# Editing a minibinder against a thioredoxin family protein

The starting design was a 90-residue minibinder modelled against a thioredoxin family protein from Candidatus Coproplasma. No binder was made or assayed, and all structures and outcomes here were computed.

Target sequence: MTDKIDDRICLVEIGGEACAGCHALMPEAREAAKKFKIPFYYFDAGEAEELVTKWQVSAVPSLYIVADGAPFASCRGYQPQEILEIWIENKLQEHSNVK

Starting binder: MSSFREFFEEAKKGGNFKEAAILLLRKFKKIQKRSKRKEREEYGIVIDEEDFRDLRWEVFSSFLKRFADSKDSMSEEKLRRLFLEVFNSP

Co-folded model of the target and the binder:
Amino acid sequence: MTDKIDDRICLVEIGGEACAGCHALMPEAREAAKKFKIPFYYFDAGEAEELVTKWQVSAVPSLYIVADGAPFASCRGYQPQEILEIWIENKLQEHSNVK
Amino acid sequence: MSSFREFFEEAKKGGNFKEAAILLLRKFKKIQKRSKRKEREEYGIVIDEEDFRDLRWEVFSSFLKRFADSKDSMSEEKLRRLFLEVFNSP
Repeated sequence: MTDKIDDRICLVEIGGEACAGCHALMPEAREAAKKFKIPFYYFDAGEAEELVTKWQVSAVPSLYIVADGAPFASCRGYQPQEILEIWIENKLQEHSNVK
Repeated sequence: MSSFREFFEEAKKGGNFKEAAILLLRKFKKIQKRSKRKEREEYGIVIDEEDFRDLRWEVFSSFLKRFADSKDSMSEEKLRRLFLEVFNSP
């Protein structure tokens, strides 16, 4: 499961099977990730127990910006694409430290 | 360059930093209103207001820090009051 997360930057949603908010977030997050040309992955919390434990996921849906297999930013709940785009841009800039 | 960056820079040319920040917050609130209506009508969900507000503050404050010139005078405290005024009003 985690070995499919690239060494590069990616966006990961942890969601749930019977979770309407997770399904609402998924297309918004996918489009936001596409703008920055980073992969988007969706994992069901019940099928990704290792990630849920490792990242201490407390609620679904949740989003993580991941670098080298470790999250460096997260948010909870449904968020619209336009806001996610700004969030991702800001976090990528902060992660670079110089830019 | 993001469309929000272009929007903010153009607004700054037409006024000042505070006016541009207000316009940006109104744009965020318009997105919020559209999203809440869309979410109720398409997905039948209730948005958690705390999660929604917290990300908006983070996004707004970080965006303005990135694009504030050294001559811009609005403190973080003033920005937070402005944010809360816009997003806590009915």

The binder sat mainly on the target stretch from Cys75 to Gln93. Binder Phe4 (helix 1), Phe28 and Ile31 (helix 2), and Leu55, Val59 and Phe63 (helix 3) covered a largely nonpolar patch around target Pro80, Ile83, Ile86 and Trp87. Binder loop residues Ile45 and Ile47 reached target Tyr78, and salt bridges lined the rim.

Each mutant was compared with the parent, the best design up to that point.

## F28N/R34H

In predicted binding, F28N/R34H made the binder far inferior to the parent. Binder Phe28 had covered target Ile83 and Ile86, while Arg34 paired with target Glu82, both from helix 2. The mutant had no reliable pose, but losing a greasy ring and a full positive charge could each have been costly.

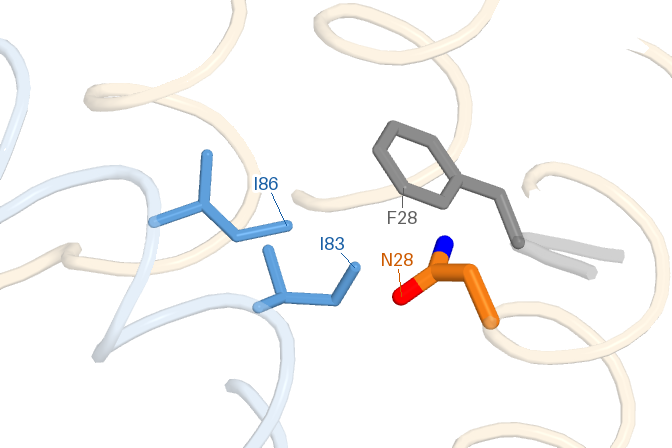
F28N near target Ile83 and Ile86, overlaid on the parent's pose, with the old side chain gray, the new one orange and target residues blue. Throughout, dashed lines are the polar contacts of just the one model drawn; only those that persist from model to model count as bonds in the text.

## I31V/S35D

Incorporating I31V/S35D reduced predicted affinity. In helix 2, Ile31 had rested against target Pro80, Glu82 and Ile83, and Ser35 against Pro80. The mutant's placement was uncertain. Valine offered less packing surface, and aspartate may have been unwelcome beside a nonpolar proline.

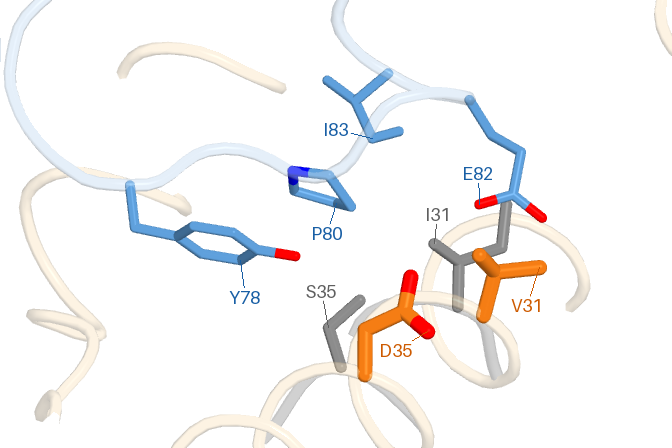
I31V/S35D overlaid on the parent's pose, with target Tyr78, Pro80, Glu82 and Ile83.

## S62H/F63L

With S62H/F63L, the modelled binder held the target less firmly. On helix 3, Ser62 had touched target Asn90, and Phe63 had touched target Ile86. Histidine might have crowded the serine's site, though no dependable pose emerged to check this.

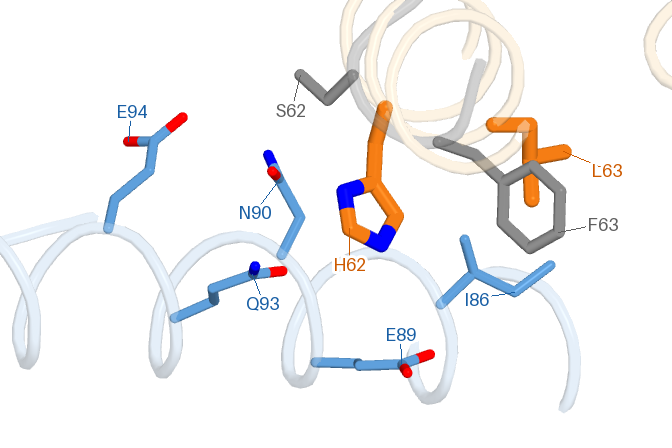
S62H/F63L with target Ile86, Glu89 and Asn90.

## D51H/F63Y

D51H/F63Y was predicted to bind much more weakly than the parent. Helix 3 residue Asp51 had lain against target Arg76, with a backbone hydrogen bond to target Gln79. Histidine added bulk there, while tyrosine added a hydroxyl to the ring that had met target Ile86. Without a trustworthy pose, the cause stayed open.

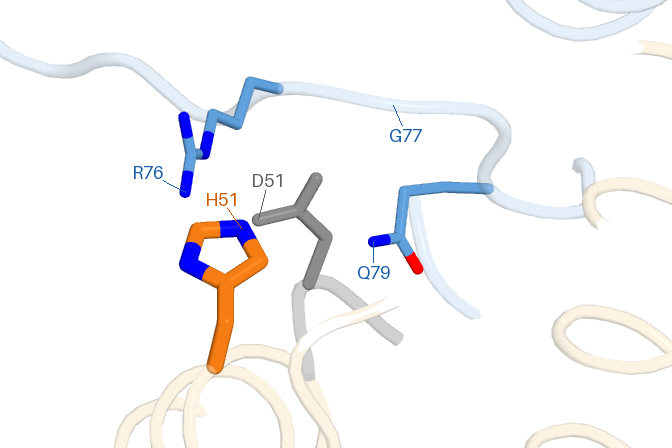
D51H with target Arg76, Gly77 and Gln79.

## I31H/R56S

The computed effect of I31H/R56S was unfavorable for binding. Both Ile31 and helix 3 residue Arg56 had leaned on target Pro80 and Ile83. The mutant could not be placed with confidence, but a polar ring and a tiny serine probably covered that surface poorly.

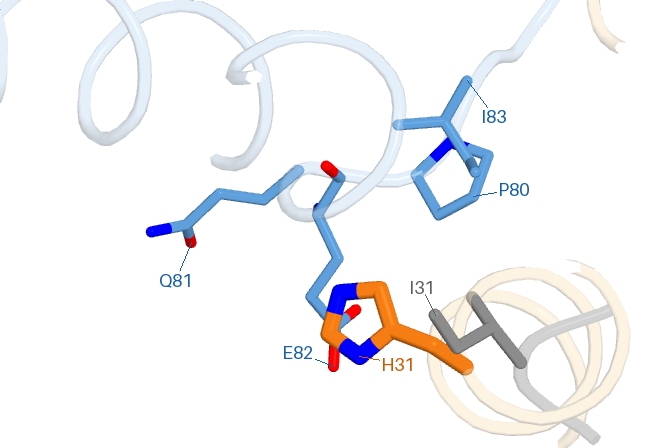
I31H overlaid on the parent's pose, with target Pro80, Glu82 and Ile83.

## I31K/F52M

In terms of modelled binding, I31K/F52M left the binder far behind the parent. Lysine put a charge where Ile31 had met the nonpolar patch, and methionine replaced a helix 3 ring that had rested on target Gln79 and Pro80. The pose was unresolved, so burial of the lysine was only a suspected cause.

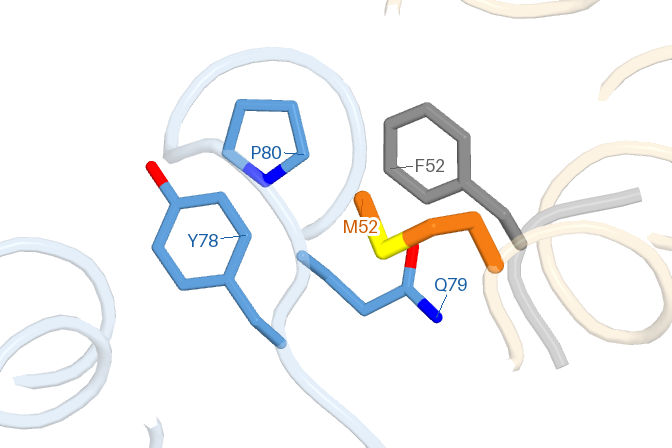
F52M with target Tyr78, Gln79 and Pro80.

## F52M/R56F

Incorporating F52M/R56F greatly boosted predicted affinity, and this mutant became the parent. Position 52 traded target Gln79 and Pro80 for Tyr78. Phe56 covered target Pro80 and Ile83 as arginine had, but an uncharged ring plausibly suited them better. Binder Val59 also reached Ile83, while Glu39 let go of Tyr78. Neither edit was tested alone, although the result cast more suspicion on Lys31 in the preceding mutant.

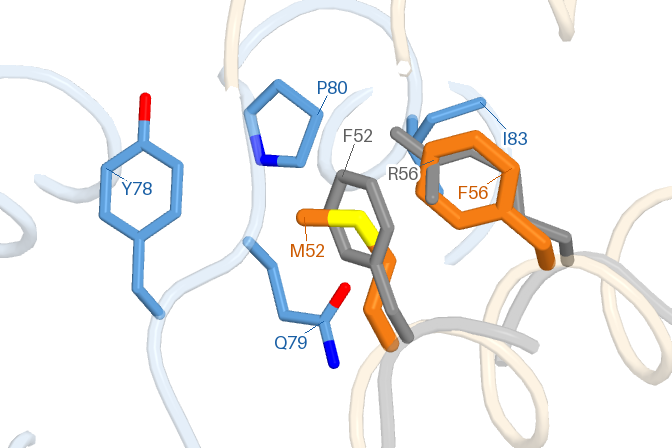
F52M/R56F with target Tyr78, Gln79, Pro80 and Ile83.

## S35I/L55V

With S35I/L55V, the binder was expected to hold the target less firmly. Ile35 settled against target Tyr78 and Pro80, which serine had only grazed. However, Val55 kept just target Cys75 and Gln79, giving up leucine's reach to Ile83 and Trp87. That loss apparently outweighed the added packing.

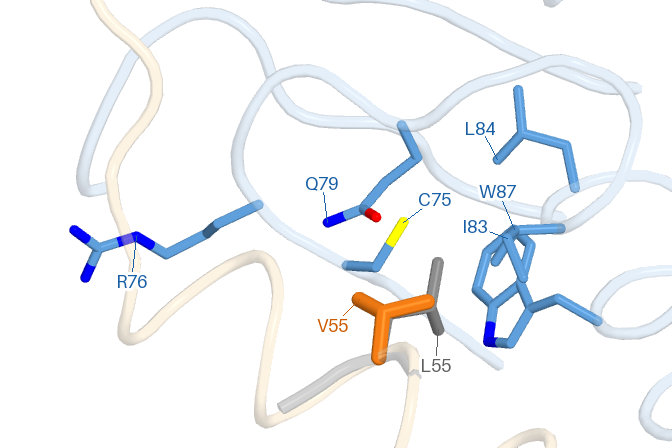
L55V with target Cys75, Gln79, Ile83 and Trp87.

## E39M/V59T

E39M/V59T bound more strongly than the parent in the model, and both edits were carried forward. Glu39 in helix 2 had no lasting contact, whereas methionine laid its flexible, nonpolar chain on target Ala24 and Tyr78. Thr59, similar in shape to valine, retained target Ile83 and Ile86, left Trp87 and gained a backbone hydrogen bond with Asn90. Either edit could have contributed.

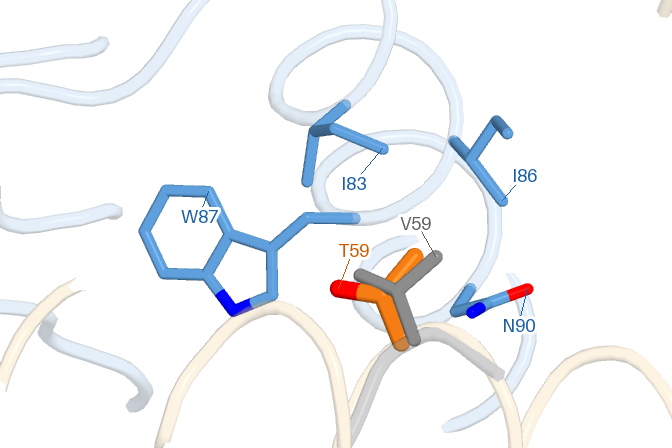
V59T with target Ile83, Ile86, Trp87 and Asn90.

## K27R/S73K

The predicted effect of K27R/S73K was roughly neutral, and the parent was kept. Neither binder position, 27 in helix 2 or 73 in a loop, engaged the target steadily before or after, which likely explained the indifference.

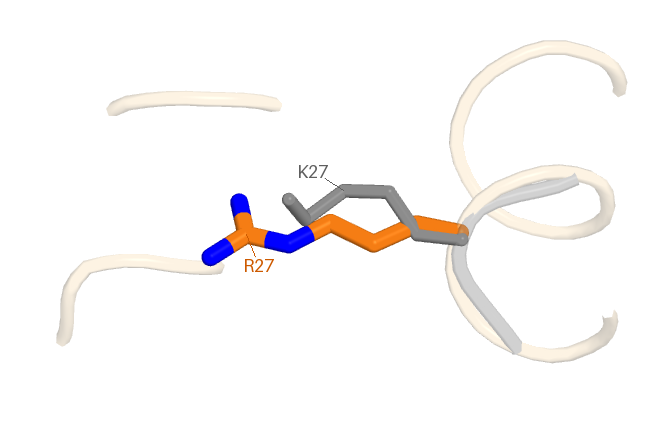
K27R, with no target residue near enough to draw.

## D51Y/T59F

D51Y/T59F made the binder inferior to the parent in computed binding. Tyr51 hydrogen-bonded to the backbone of target Arg76, but gave up this parent's salt bridge to Arg76 and backbone bond to Gln79. Phe59 retained only target Ile86. Binder Phe28 slipped off Ile86 and Ile31 off Ile83, suggesting that the added bulk disturbed the fit despite new contacts from binder Ser2.

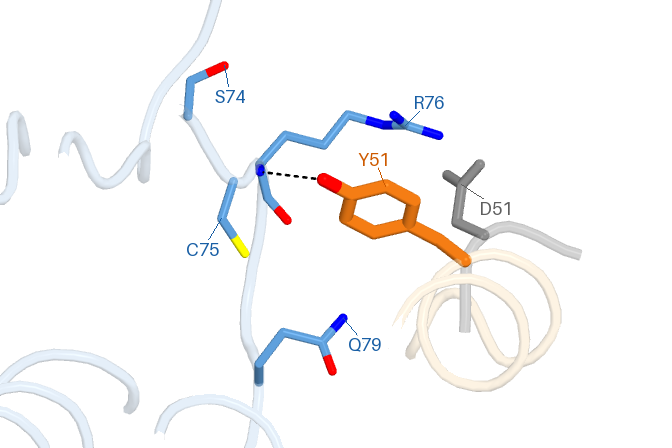
D51Y with target Cys75, Arg76 and Gln79, the parent overlaid on the mutant's pose.

## K27R/I47V

Incorporating K27R/I47V left predicted affinity about the same, and neither edit was retained. Arg27 again stayed clear of the target. Val47 touched target Tyr78 as isoleucine had, so the slightly smaller loop side chain seemed sufficient.

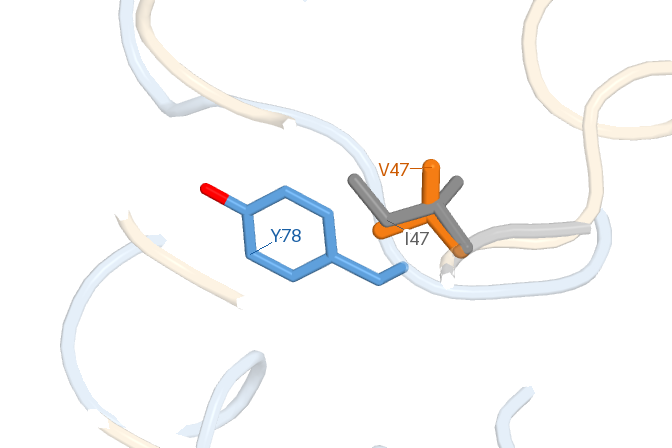
I47V with target Tyr78.

## M1Q/D51A

With M1Q/D51A, the modelled binder held the target about as firmly, and the parent stood. The binder's first residue shifted from target Glu89 to Lys35. Ala51 lost the salt bridge but still touched target Arg76 and kept the backbone bond to Gln79. Binder Asp54 paired with Arg76 instead, perhaps compensating.

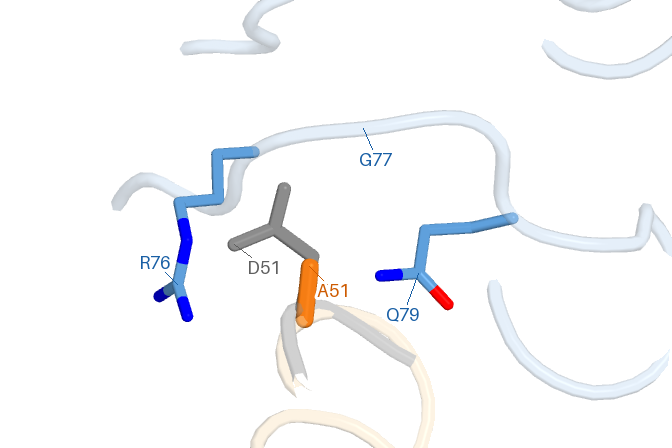
D51A with target Arg76, Gly77 and Gln79.

## M39S/L55Y

M39S/L55Y was computed to bind far more weakly than the parent. Ser39 fell short of target Ala24 and Tyr78, which methionine had covered. Tyr55 hydrogen-bonded to the backbone of target Arg76 but abandoned Ile83 and Trp87, and binder Asp51 lost its packing on Arg76 and its bond to Gln79. A new polar bond seemed poor payment for so much lost packing.

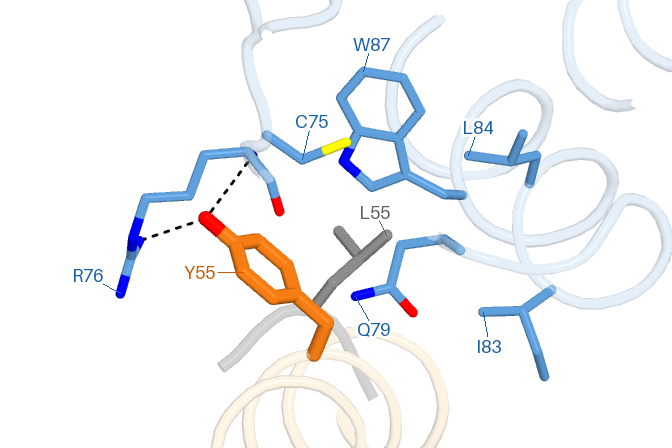
L55Y with target Cys75, Arg76, Gln79, Ile83 and Trp87.

## D51A/F63L

The expected effect of D51A/F63L was about neutral, so the parent remained. Ala51 again preserved the backbone bond to target Gln79, while binder Asp48 and Asp54 paired with target Arg76. Leu63 met target Ile86 as phenylalanine had. This tolerance hinted that histidine had been the problem in S62H/F63L, although the parents differed.

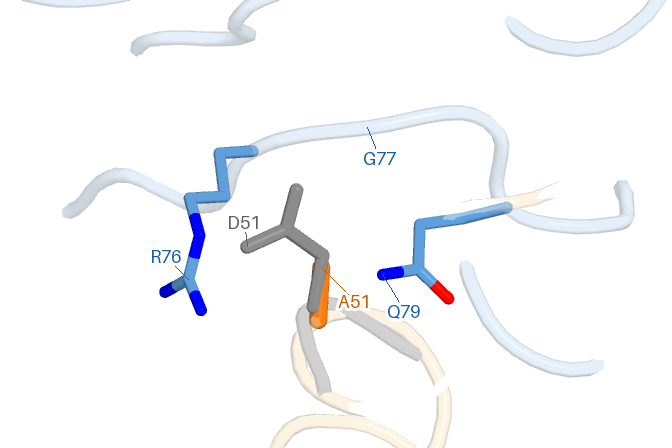
D51A with target Arg76, Gly77 and Gln79.

## F56L/R66L

F56L/R66L was predicted to bind less well than the parent. Leu56 kept target Ile83 but lost Pro80. Further along helix 3, Leu66 touched target Asn90, Gln93 and Glu94 but could not reproduce arginine's salt bridge to Glu89 or hydrogen bond to Asn90. Both reduced coverage and a greasy residue on a polar rim were plausible costs.

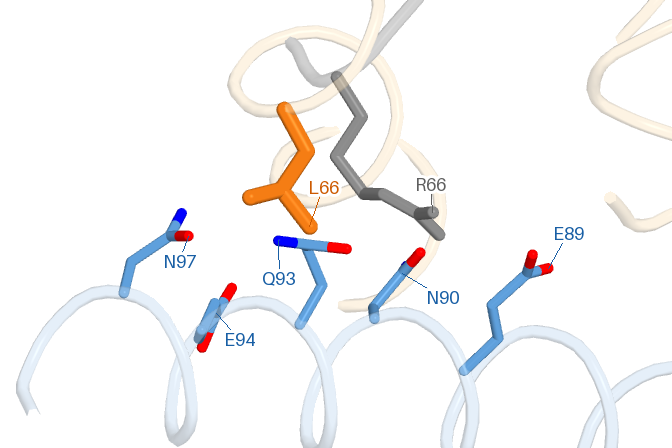
R66L with target Glu89, Asn90, Gln93 and Glu94.

## D51Q/M52T

Incorporating D51Q/M52T sharply reduced predicted affinity. Gln51 still lay against target Arg76, without the salt bridge or the backbone bond to Gln79. Thr52 only brushed target Tyr78, where methionine had packed. Since alanine had been tolerated at 51, lost charge alone was an unlikely explanation; the missing backbone bond or shorter residue 52 may have mattered more.

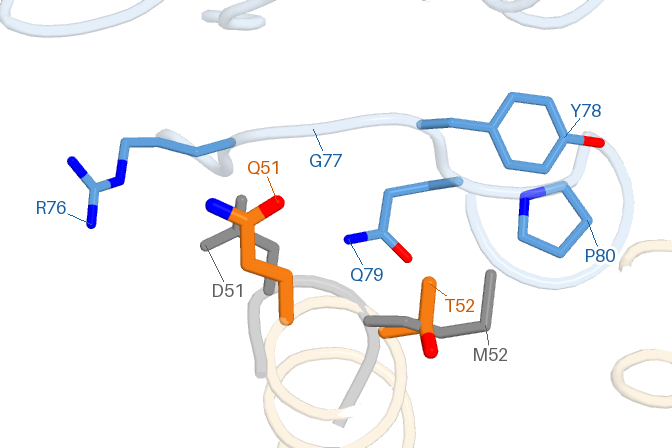
D51Q/M52T with target Arg76, Tyr78 and Gln79.

## F4L/I31L

With F4L/I31L, the binder was predicted to hold the target less firmly. Leu4 kept target Glu82 and Ile86, and Leu31 kept target Pro80, Glu82 and Ile83. Binder Arg5 even gained a salt bridge to target Glu89. The contacts did not explain the decline.

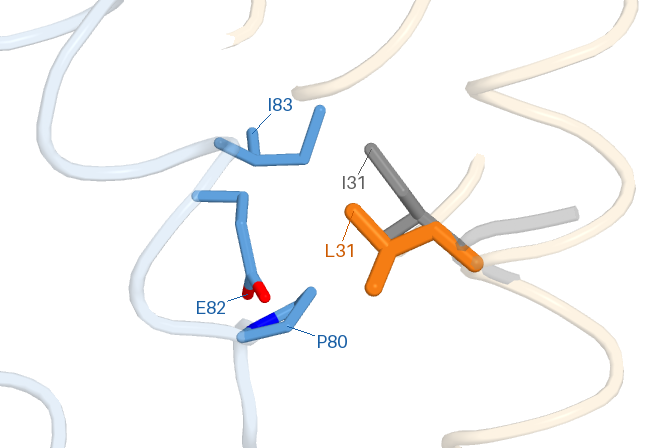
I31L with target Pro80, Glu82 and Ile83.

## I47Y/F56V

I47Y/F56V bound far more weakly than the parent in the model. Tyr47 stayed on target Tyr78, but Val56 lost target Pro80 and kept only Ile83. Binder Met52 moved from Tyr78 to Pro80, and Thr59 lost Ile83. As with leucine, a smaller residue at 56 seemed to leave the patch underfilled, though the bulkier Tyr47 may have shared responsibility.

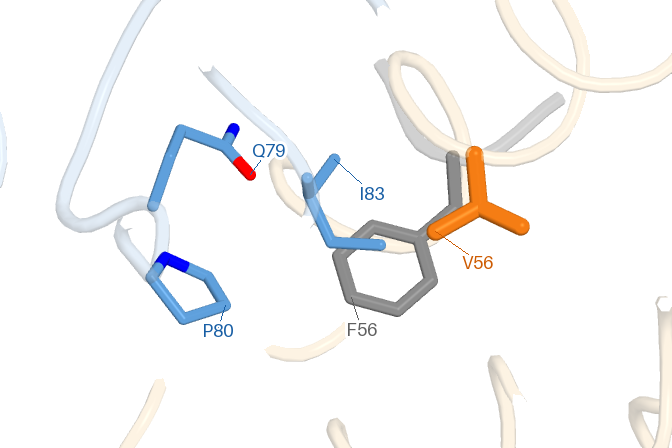
F56V with target Gln79, Pro80 and Ile83.

## The final design and what the target favored

The best design carried E39M/F52M/R56F/V59T. It was predicted to bind far better than the start, with a confidently modelled interface.

Final binder: MSSFREFFEEAKKGGNFKEAAILLLRKFKKIQKRSKRKMREEYGIVIDEEDMRDLFWETFSSFLKRFADSKDSMSEEKLRRLFLEVFNSP

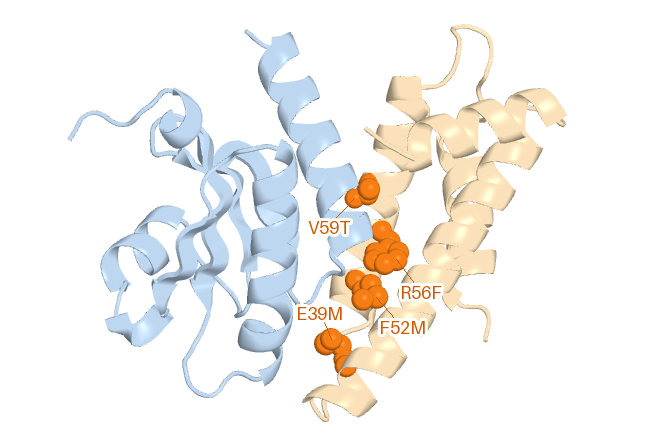
The final complex, with the target pale blue, the binder pale orange and side chains changed from the start as orange spheres.

The predictions favored close nonpolar coverage of target Pro80, Ile83, Ile86 and Trp87. On the binder, that meant phenylalanine at 4, 28 and 56, isoleucine at 31, leucine at 55, compact threonine at 59, and phenylalanine or leucine at 63. Around target Tyr78, they favored methionine at binder positions 39 and 52, with isoleucine or valine at 47.

At the rim, the favored design paired binder Arg34, Lys38, Glu58 and Arg66 with target Glu82, Glu28, Lys91 and Glu89, respectively, though Lys38 and Glu58 were never varied. Binder position 51 accepted aspartate or alanine, both preserving the backbone bond to target Gln79.

The predictions argued against smaller residues at binder positions 55 and 56, polar or charged ones at 28 and 31, larger ones at 51, and aromatic rings at 55 and 59. Because every mutant combined two edits, these preferences remained inferences about the individual positions.